The target is the DUF4176 domain-containing protein from Limosilactobacillus: MTKVNLLPMGSLVYLKGGDMKLMIIARGPVFEDDHGETVYADYLGVPHPGGFQPDEGAFFNQDAVDRLIFRGYEDEEEERYQEIYAEWEADLDIKKAKTPE

The starting antibody Fv, numbered sequentially along its heavy (H:) and light (L:) chains: VH: EVQLVESGGGLVQPGKSLKLSCEASGFIIIIYEMHWVRQAPGRGLESVAYILPMSKKQKYADAVKGRFTVSRDNAKNLLFLQMNILKSEDTAMYYCARLDFTRMYWGQGTMVTVSS VL: DIQMTQSPSSLPASLGDRVTINCQASQDIKKALNWYQQKPGKAPKLLIYYARYLQDGVPSRFSGSGSGRDSSFTISSLESEDIGSYYCQQNYKLPITFGPGTKLEIK

Predicted starting complex, target first:
């Protein structure tokens, strides 16, 4: 299924099944899952308002977002980023991480 | 502004050790893919080691496996390359680099010379 | 690992010439290819990323194209400051790998 445009950096969301507010701080992170396989996700988020703590960051995908609280800053640079990201994602040979919960 | 500044290079005898540091500013290193890349004098560029976001697992080029270790200090936002059992073929400019999605951001490099 | 080759290895050219450098990968890398300029004693400078996108602050006389295994880099009109070595680099699969370089010289 064609993915909807990514949320901008700094966006705040609640995830499905959770009560933790997350701020998006990275998009398209490539990482190793619990099985040692290289995968990617739509986002890396950190708890708001405390921010980054190594044990508290979460990788998640768009389909895990329950509610958008705040949409982050956008300008023409974001439009170019979205275009390149779409090409990059279409080219990937690694699997997308499964949505937690 | 993204900046990467390498340090710790120098002249060292074969078989000895050296520790390189890379100070990152303008970003948090643990959430990015970080690389060490080297270039021997008059030669091309080659990957030495890398570490993925949030990972404690490191990857190495075959030529340095078992001798080099990449690590991070999250509190100080530093990336390290511990180089043990240095050989003359390890002589190179060593660059710290960050991968940002499709682009690499590079430091200025620090020179390592392994010579008797 | 993905092997990268470049042609030519050395390229003498005159000011104002159109210059083309080619890069080949040992397997399909899609568009995941960057081009760098390197001056002696300096770190590589990113010019083109993801095959065709111009890095900010890079003059528009530089361009790139290609997909799959074959990519090319072009300087539309050579200027004296363009002397140096040029490298392609794939980041489709780890470890990242580089072409052997092309030395561009003004004759």
């Amino acid at each position: 299924m064609t993915k909807v445009n990514l949320l901008p950096m700094g966006s705040l969301v609640y995830l499905k099944g959770g009560d933790m507010k997350l701020m998006i701080i990275a998009r398209g992170p490539v990482f190793e899952d619990d099985h040692g396989e290289t995968v990617y996700a739509d986002y890396l988020g950190v708890p708001h308002p405390g921010g980054f703590q190594p044990d508290e960051g979460a990788f998640f995908n768009q389909d895990a977002v329950d509610r958008l609280i705040f949409r982050g800053y956008e300008d023409e640079e974001e439009e170019r980023y979205q275009e390149i990201y779409a090409e990059w994602e279409a080219d990937l040979d690694i699997k997308k991480a499964k949505t937690p919960e | 502004e993204v900046q990467l500044v390498e340090s710790g290079g120098g002249l060292v005898q074969p078989g000895k050790s050296l520790k390189l540091s890379c100070e990152a500013s303008g970003f948090i290193i643990i959430i990015y893919e970080m690389h060490w890349v080297r270039q021997a004098p008059g030669r091309g560029l080659e990957s030495v080691a890398y570490i993925l976001p949030m990972s404690k697992k490191q990857k190495y080029a075959d030529a340095v496996k078992g001798r080099f270790t990449v690590s991070r200090d999250n509190a100080k936002n530093l990336l390290f390359l511990q180089m043990n059992i240095l050989k003359s073929e390890d002589t190179a400019m060593y660059y710290c680099a960050r991968l940002d999605f499709t682009r690499m951001y590079w430091g200025q490099g620090t020179m390592v010379t392994v010579s008797s | 690992d993905i092997q990268m080759t470049q042609s030519p290895s050395s390229l003498p050219a005159s000011l104002g010439d159109r210059v083309t450098i080619n890069c080949q990968a040992s397997q399909d890398i899609k568009k995941a290819l960057n081009w760098y300029q390197q001056k002696p004693g300096k770190a590589p400078k990113l010019l083109i990323y993801y095959a065709r996108y111009l890095q900010d602050g890079v003059p528009s006389r530089f361009s790139g194209s290609g997909s799959g295994r074959d990519s090319s880099f072009t300087i539309s009109s050579l200027e004296s400051e363009d002397i140096g070595s040029y490298y392609c680099q794939q980041n489709y699969k780890l470890p990242i790998t580089f072409g052997p370089g092309t030395k561009l010289e003004i004759k």

Nothing here is measured in a lab; structures and outcomes alike are computed predictions.

Trial 1. In CDR-H3, H:F101 packs against target residues Y81, I84, Y85 and W88; in CDR-L3, L:Y92 touches D93 and hydrogen-bonds to the D91 backbone (unprefixed residues are always the target's). Is H:F101Q with L:Y92H predicted to improve on the starting design?

Result: Yes, an improvement, and this becomes the template, the best design so far. H:Q101 still packs against Y85 and W88 and hydrogen-bonds to the backbone of R27 and G28, while L:H92 hydrogen-bonds to D93. Glutamine may satisfy polar groups that phenylalanine cannot, though either substitution could be responsible.

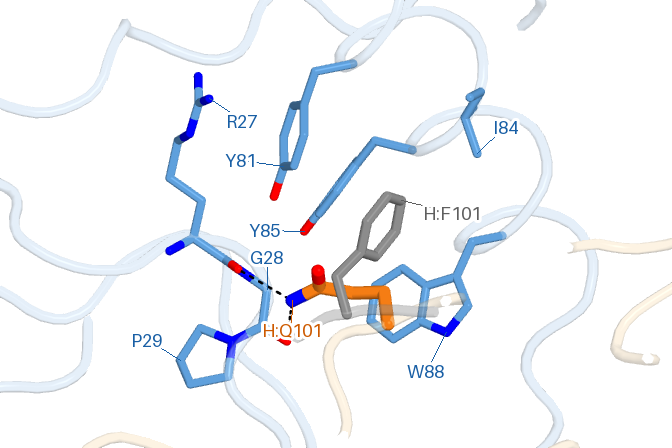
H:F101Q near R27, G28, Y85 and W88, with the old side chain gray, the new one orange and target residues blue. Throughout, dashed lines are the polar contacts of just the one model drawn; the text goes by what most predictions agree on, which may be fewer bonds.

Trial 2. H:L52 in CDR-H2 rests on F31; L:D56 in CDR-L2 has no stable contact. Does H:L52D with L:D56N show enhanced predicted affinity over the template?

Result: No, diminished. H:D52 hydrogen-bonds to the E32 backbone, and L:N56 grazes E77. Losing hydrophobic packing on F31 is a plausible cost.

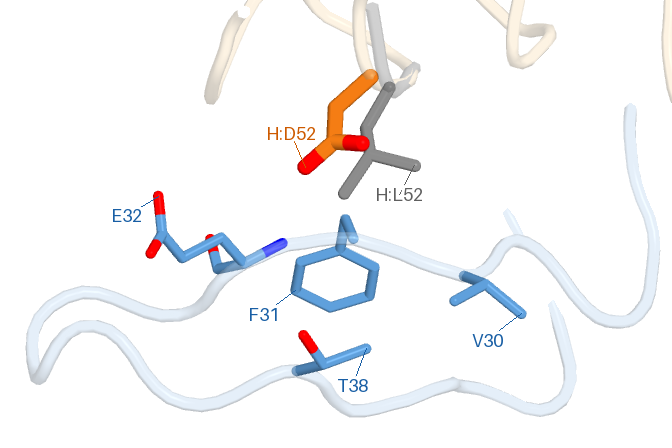
H:L52D beside V30, F31 and E32.

Trial 3. H:P53 in CDR-H2 lies against V30. Is H:P53L predicted to be deleterious to binding?

Result: No, it is neutral. Leucine touches P29, V30 and F31, so this strand seems to accommodate extra bulk without rewarding it.

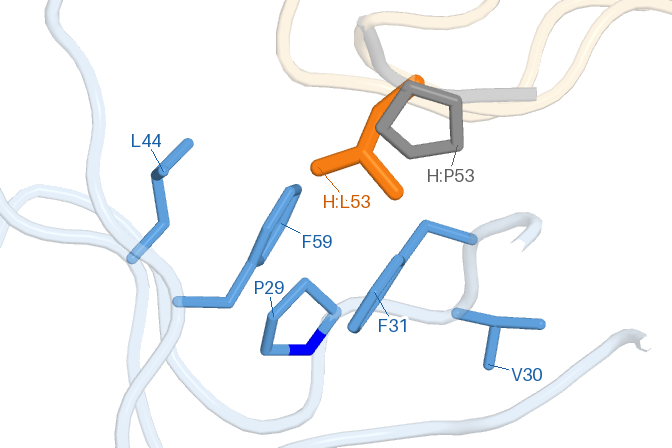
H:P53L beside P29, V30 and F31.

Trial 4. L:D56 in CDR-L2 makes no lasting contact. Does L:D56G compromise predicted binding?

Result: No, it matches the template. Glycine makes no contact either, suggesting that this side chain contributes little.

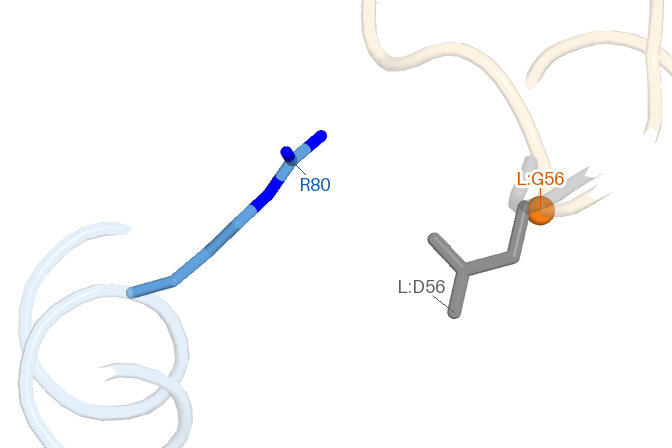
L:D56G near R80.

Trial 5. H:I31 in CDR-H1 packs against I25, L44 and F52; L:K93 in CDR-L3 just brushes D93. Is predicted binding enhanced by H:I31R with L:K93H?

Result: No, greatly diminished. The variant cannot be placed reliably on the target. A long, charged arginine probably suits this hydrophobic patch poorly, although its effect is not isolated.

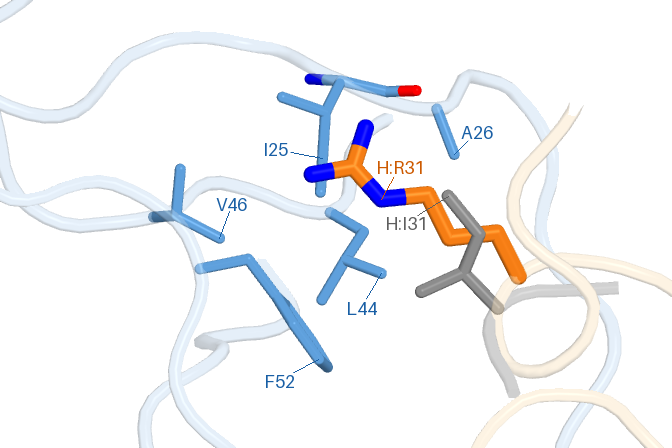
H:I31R overlaid on the earlier pose, near I25, L44 and F52.

Trial 6. H:T102 in CDR-H3 touches I84 and W88; L:Q55 in CDR-L2 has no stable contact. Is H:T102V with L:Q55N predicted to improve on the template?

Result: No, roughly equal. Valine, shaped like threonine, keeps both contacts, so the hydroxyl appears dispensable. L:N55 stays clear of the target.

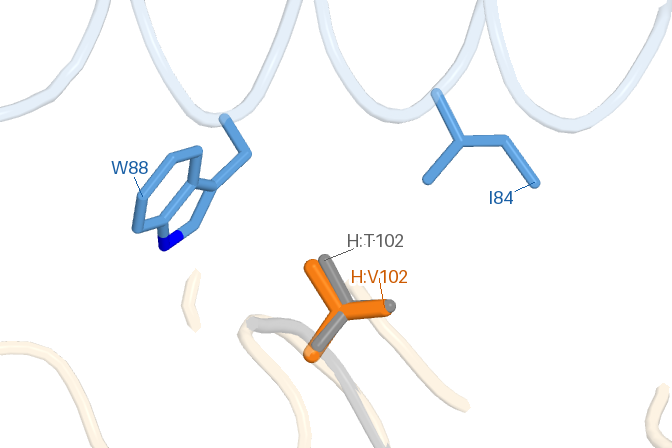
H:T102V beside I84 and W88.

Trial 7. H:E33 in CDR-H1 only grazes V30. Does H:E33R show enhanced predicted affinity?

Result: No, diminished. Arginine packs against V30, so the contacts do not explain the decline.

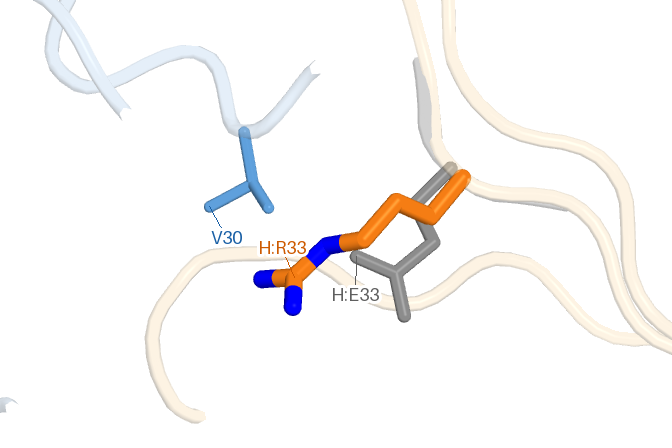
H:E33R beside V30.

Trial 8. L:Y50 in CDR-L2 packs against E87 and W88 and hydrogen-bonds to D91; L:K93 lightly touches D93. Is L:Y50N with L:K93Q predicted to be deleterious?

Result: Yes, deleterious. L:N50 scarcely reaches E87, and L:Q93 loses touch with the target. Asparagine is probably too short to replace tyrosine's ring and hydroxyl along this helix.

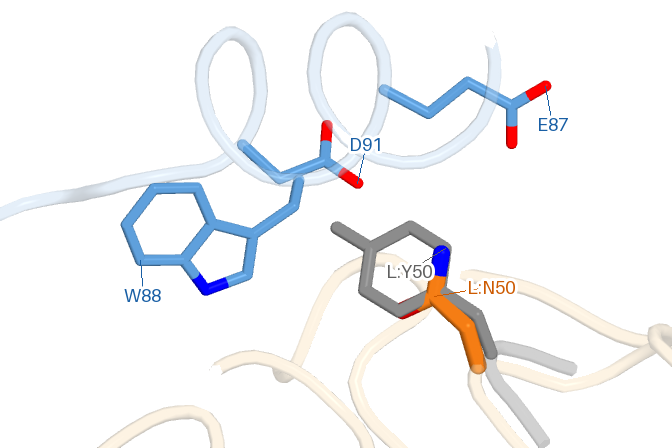
L:Y50N beside E87, W88 and D91.

Trial 9. H:M54 in CDR-H2 packs against F52 and F59, while L:Y50 contacts E87, W88 and D91. Does H:M54Q with L:Y50D compromise predicted binding?

Result: Yes, severely, and no dependable binding pose emerges. One substitution brings a polar amide to aromatic rings, the other an acid to acidic residues; either could be to blame.

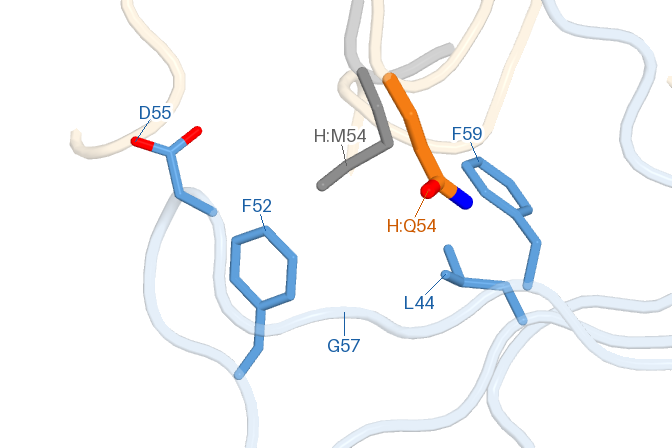
H:M54Q overlaid on the earlier pose, near L44, F52 and F59.

Trial 10. L:Y53 in CDR-L2 lies against I84 and E87 and hydrogen-bonds to E87. Is predicted binding enhanced by L:Y53T?

Result: No, diminished. Threonine keeps I84 but loses E87, suggesting that tyrosine's reach across a turn of the helix matters.

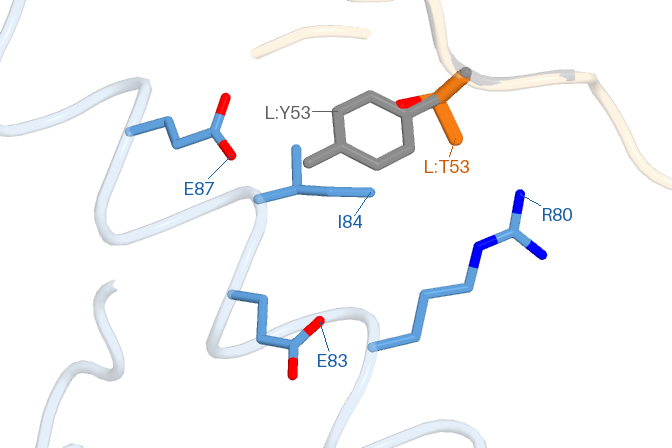
L:Y53T beside I84 and E87.

Trial 11. In CDR-H2, H:P53 rests on V30, and H:Q58 has no stable contact. Is H:P53S with H:Q58P predicted to improve on the template?

Result: Yes, an improvement, and both substitutions enter the template. H:S53 forms a backbone-to-backbone hydrogen bond with V30, plausibly because serine has the amide hydrogen that proline lacks. Leucine has one too and brought no gain, so small size may matter, or H:P58 may help shape the loop without touching the target.

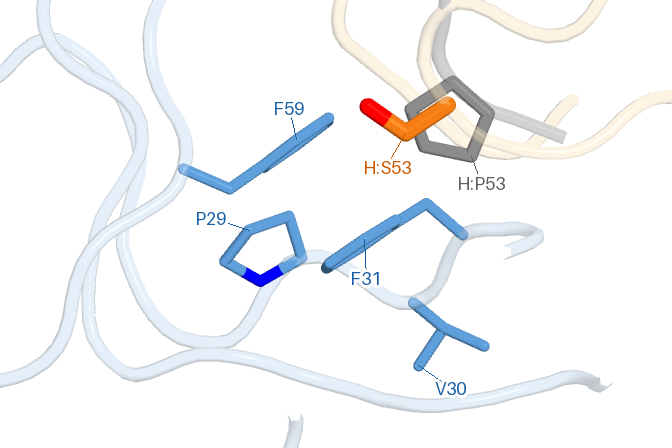
H:P53S beside P29, V30 and F31.

Trial 12. The framework residue L:Y49 hydrogen-bonds to R80 and packs against I84. Does L:Y49F show enhanced predicted affinity?

Result: No, comparable. Phenylalanine keeps I84 and gives up the hydrogen bond, which therefore seems expendable.

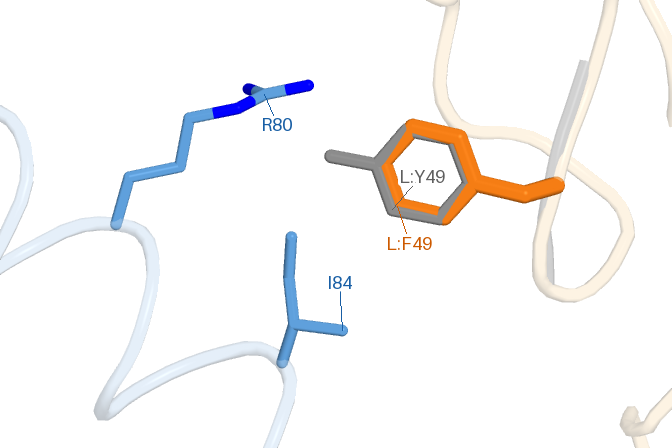
L:Y49F beside R80 and I84.

Trial 13. L:Y49 contacts R80 and I84, while L:Y53 contacts I84 and E87. Is L:Y49K with L:Y53D predicted to be deleterious?

Result: Yes, highly deleterious. L:K49 leaves I84 and puts positive charge near R80. L:D53 keeps I84 and forms a salt bridge with R80, but loses E87. The new ion pair apparently cannot offset the repulsion and the missing rings.

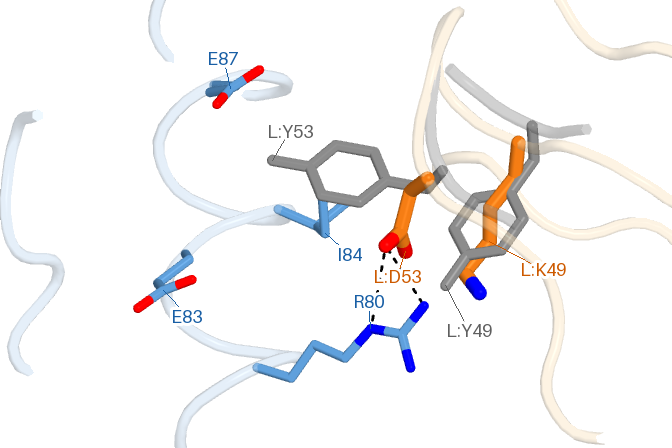
L:Y49K and L:Y53D near R80, I84 and E87.

Trial 14. H:S53 bonds to V30 through its backbone; L:Y49 contacts R80 and I84. Does H:S53D with L:Y49H compromise predicted binding?

Result: Yes, it compromises it. H:D53 keeps the backbone bond and packs against P29 and V30, while L:H49 retains only I84. Phenylalanine lost the R80 bond harmlessly, so the likelier cost is placing more polar side chains against nonpolar surfaces.

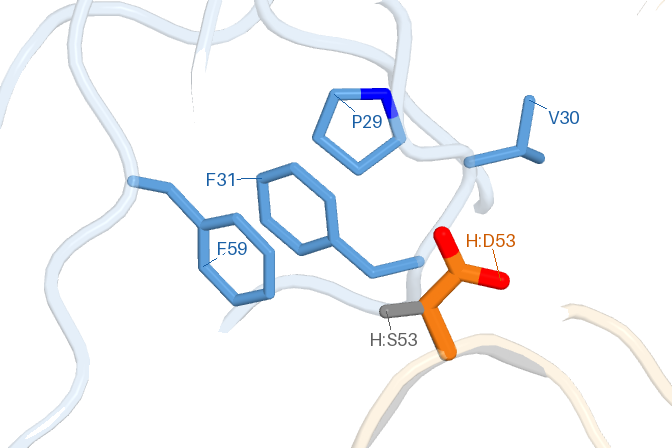
H:S53D beside P29 and V30.

Trial 15. H:T102 touches I84 and W88; L:Y50 packs against E87, W88 and D91 and hydrogen-bonds to D91. Is predicted binding enhanced by H:T102H with L:Y50D?

Result: No, sharply diminished. H:H102 keeps only W88, and L:D50 sits close to the acidic E87 and D91. Nearby, L:K30 and L:K31 in CDR-L1 lose their salt bridges to D93 and D91. Repulsion is a likely cause, consistent with the other L:Y50D variant, though neither isolates it.

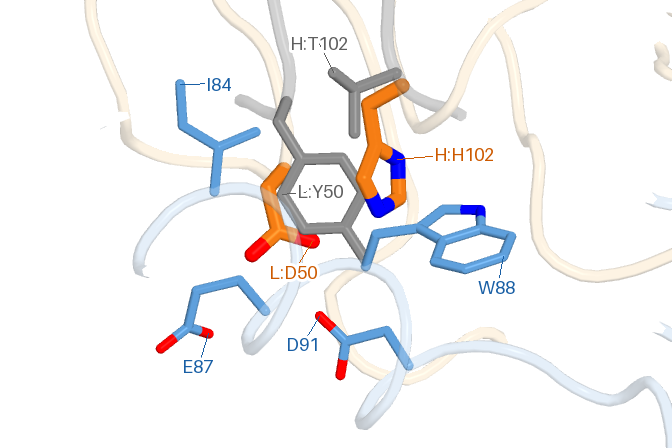
H:T102H and L:Y50D near I84, E87, W88 and D91.

Trial 16. H:I31 packs against I25 and L44; L:Q55 has no lasting contact. Is H:I31T with L:Q55D predicted to improve on the template?

Result: No, a large step backward, with no trustworthy pose. Threonine, like arginine earlier, brings polarity to a hydrophobic patch, which may explain both outcomes, though the added acid at L:D55 could contribute.

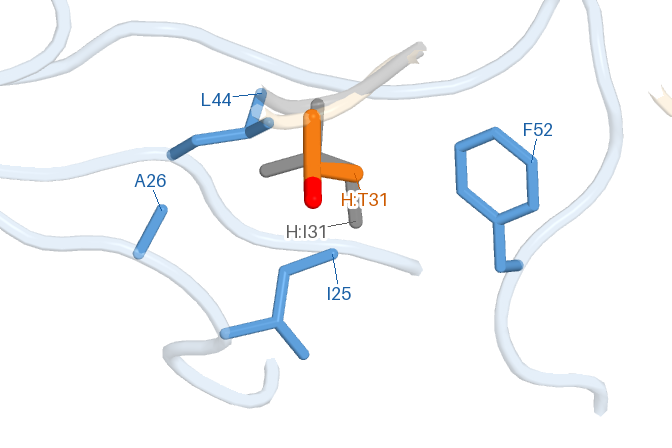
H:I31T overlaid on the earlier pose, near I25, L44 and F52.

Trial 17. L:L94 in CDR-L3 has no stable contact with the target. Does L:L94R show enhanced predicted affinity?

Result: Yes, enhanced, and it joins the template. Arginine only grazes V30, too little to explain the gain. The effect may be indirect: H:I28 and H:I31 now pack against F52, and H:L52 against T38. Positive charge may also suit this acidic target, although H:E33R shows that it does not help everywhere.

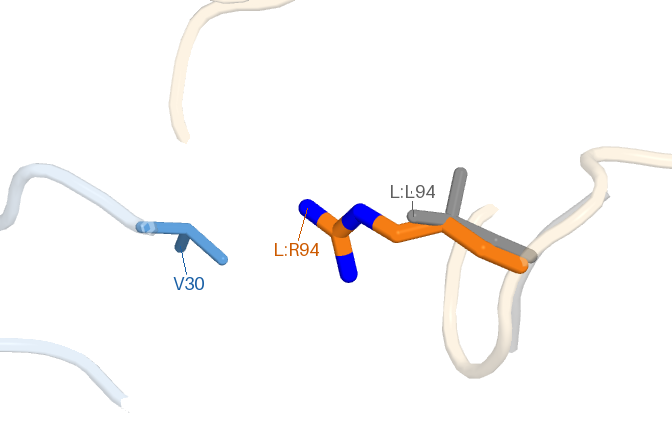
L:L94R near V30.

Trial 18. L:R52 in CDR-L2 forms a salt bridge with E87. Is L:R52H predicted to be deleterious?

Result: No, it is neutral. Histidine hardly touches E87, but L:K31 switches its salt bridge from D91 to E87, perhaps compensating.

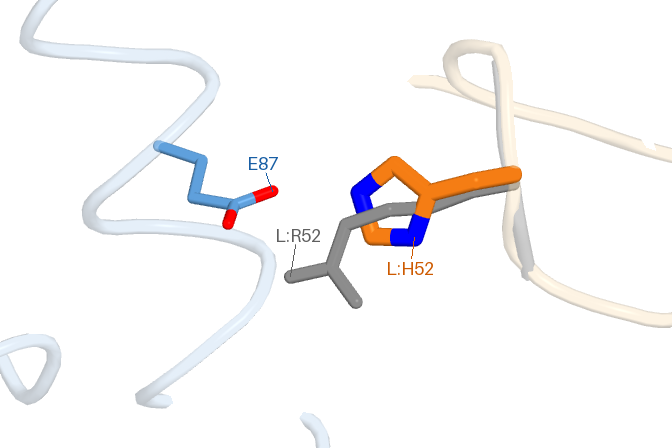
L:R52H beside E87.

The best design overall comes from trial 17. It carries H:P53S, H:Q58P, H:F101Q, L:Y92H and L:L94R, has a confidently modelled interface, and is predicted to bind far better than the starting design.

Its sequences: VH: EVQLVESGGGLVQPGKSLKLSCEASGFIIIIYEMHWVRQAPGRGLESVAYILSMSKKPKYADAVKGRFTVSRDNAKNLLFLQMNILKSEDTAMYYCARLDQTRMYWGQGTMVTVSS VL: DIQMTQSPSSLPASLGDRVTINCQASQDIKKALNWYQQKPGKAPKLLIYYARYLQDGVPSRFSGSGSGRDSSFTISSLESEDIGSYYCQQNHKRPITFGPGTKLEIK

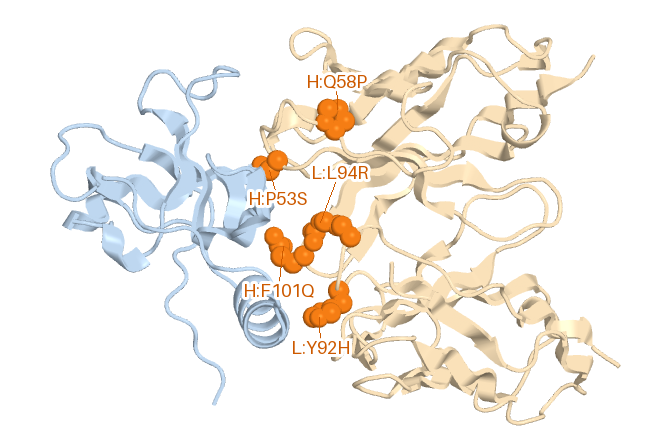
The final complex, with the target pale blue, the binder pale orange and side chains that differ from the start as orange spheres.

On the target's strands and the F52 loop, the predictions favor hydrophobic side chains: H:I31 against I25, L44 and F52, H:M54 against L44, F52 and F59, and H:L52 against F31. Exposed backbone invites hydrogen bonds, from a small H:S53 to V30 and from H:Q101 to R27 and G28, although both arrived with partner substitutions.

Along the helix from R80 to D91, they favor aromatic rings: tyrosine at L:Y50 and L:Y53, and tyrosine or phenylalanine at L:Y49. Threonine or valine suits H:T102 beside W88. The acidic E87, D91 and D93 are met by basic or hydrogen-bonding residues, including L:K30, L:K31 and L:H92, and arginine is preferred to leucine at L:R94.

The predictions disfavor polar or charged replacements in the hydrophobic patch, shortened tyrosines on the helix, acid facing E87 and D91, positive charge facing R80, and arginine at H:E33. Much of this rests on paired substitutions, and an added contact alone does not assure better predicted binding.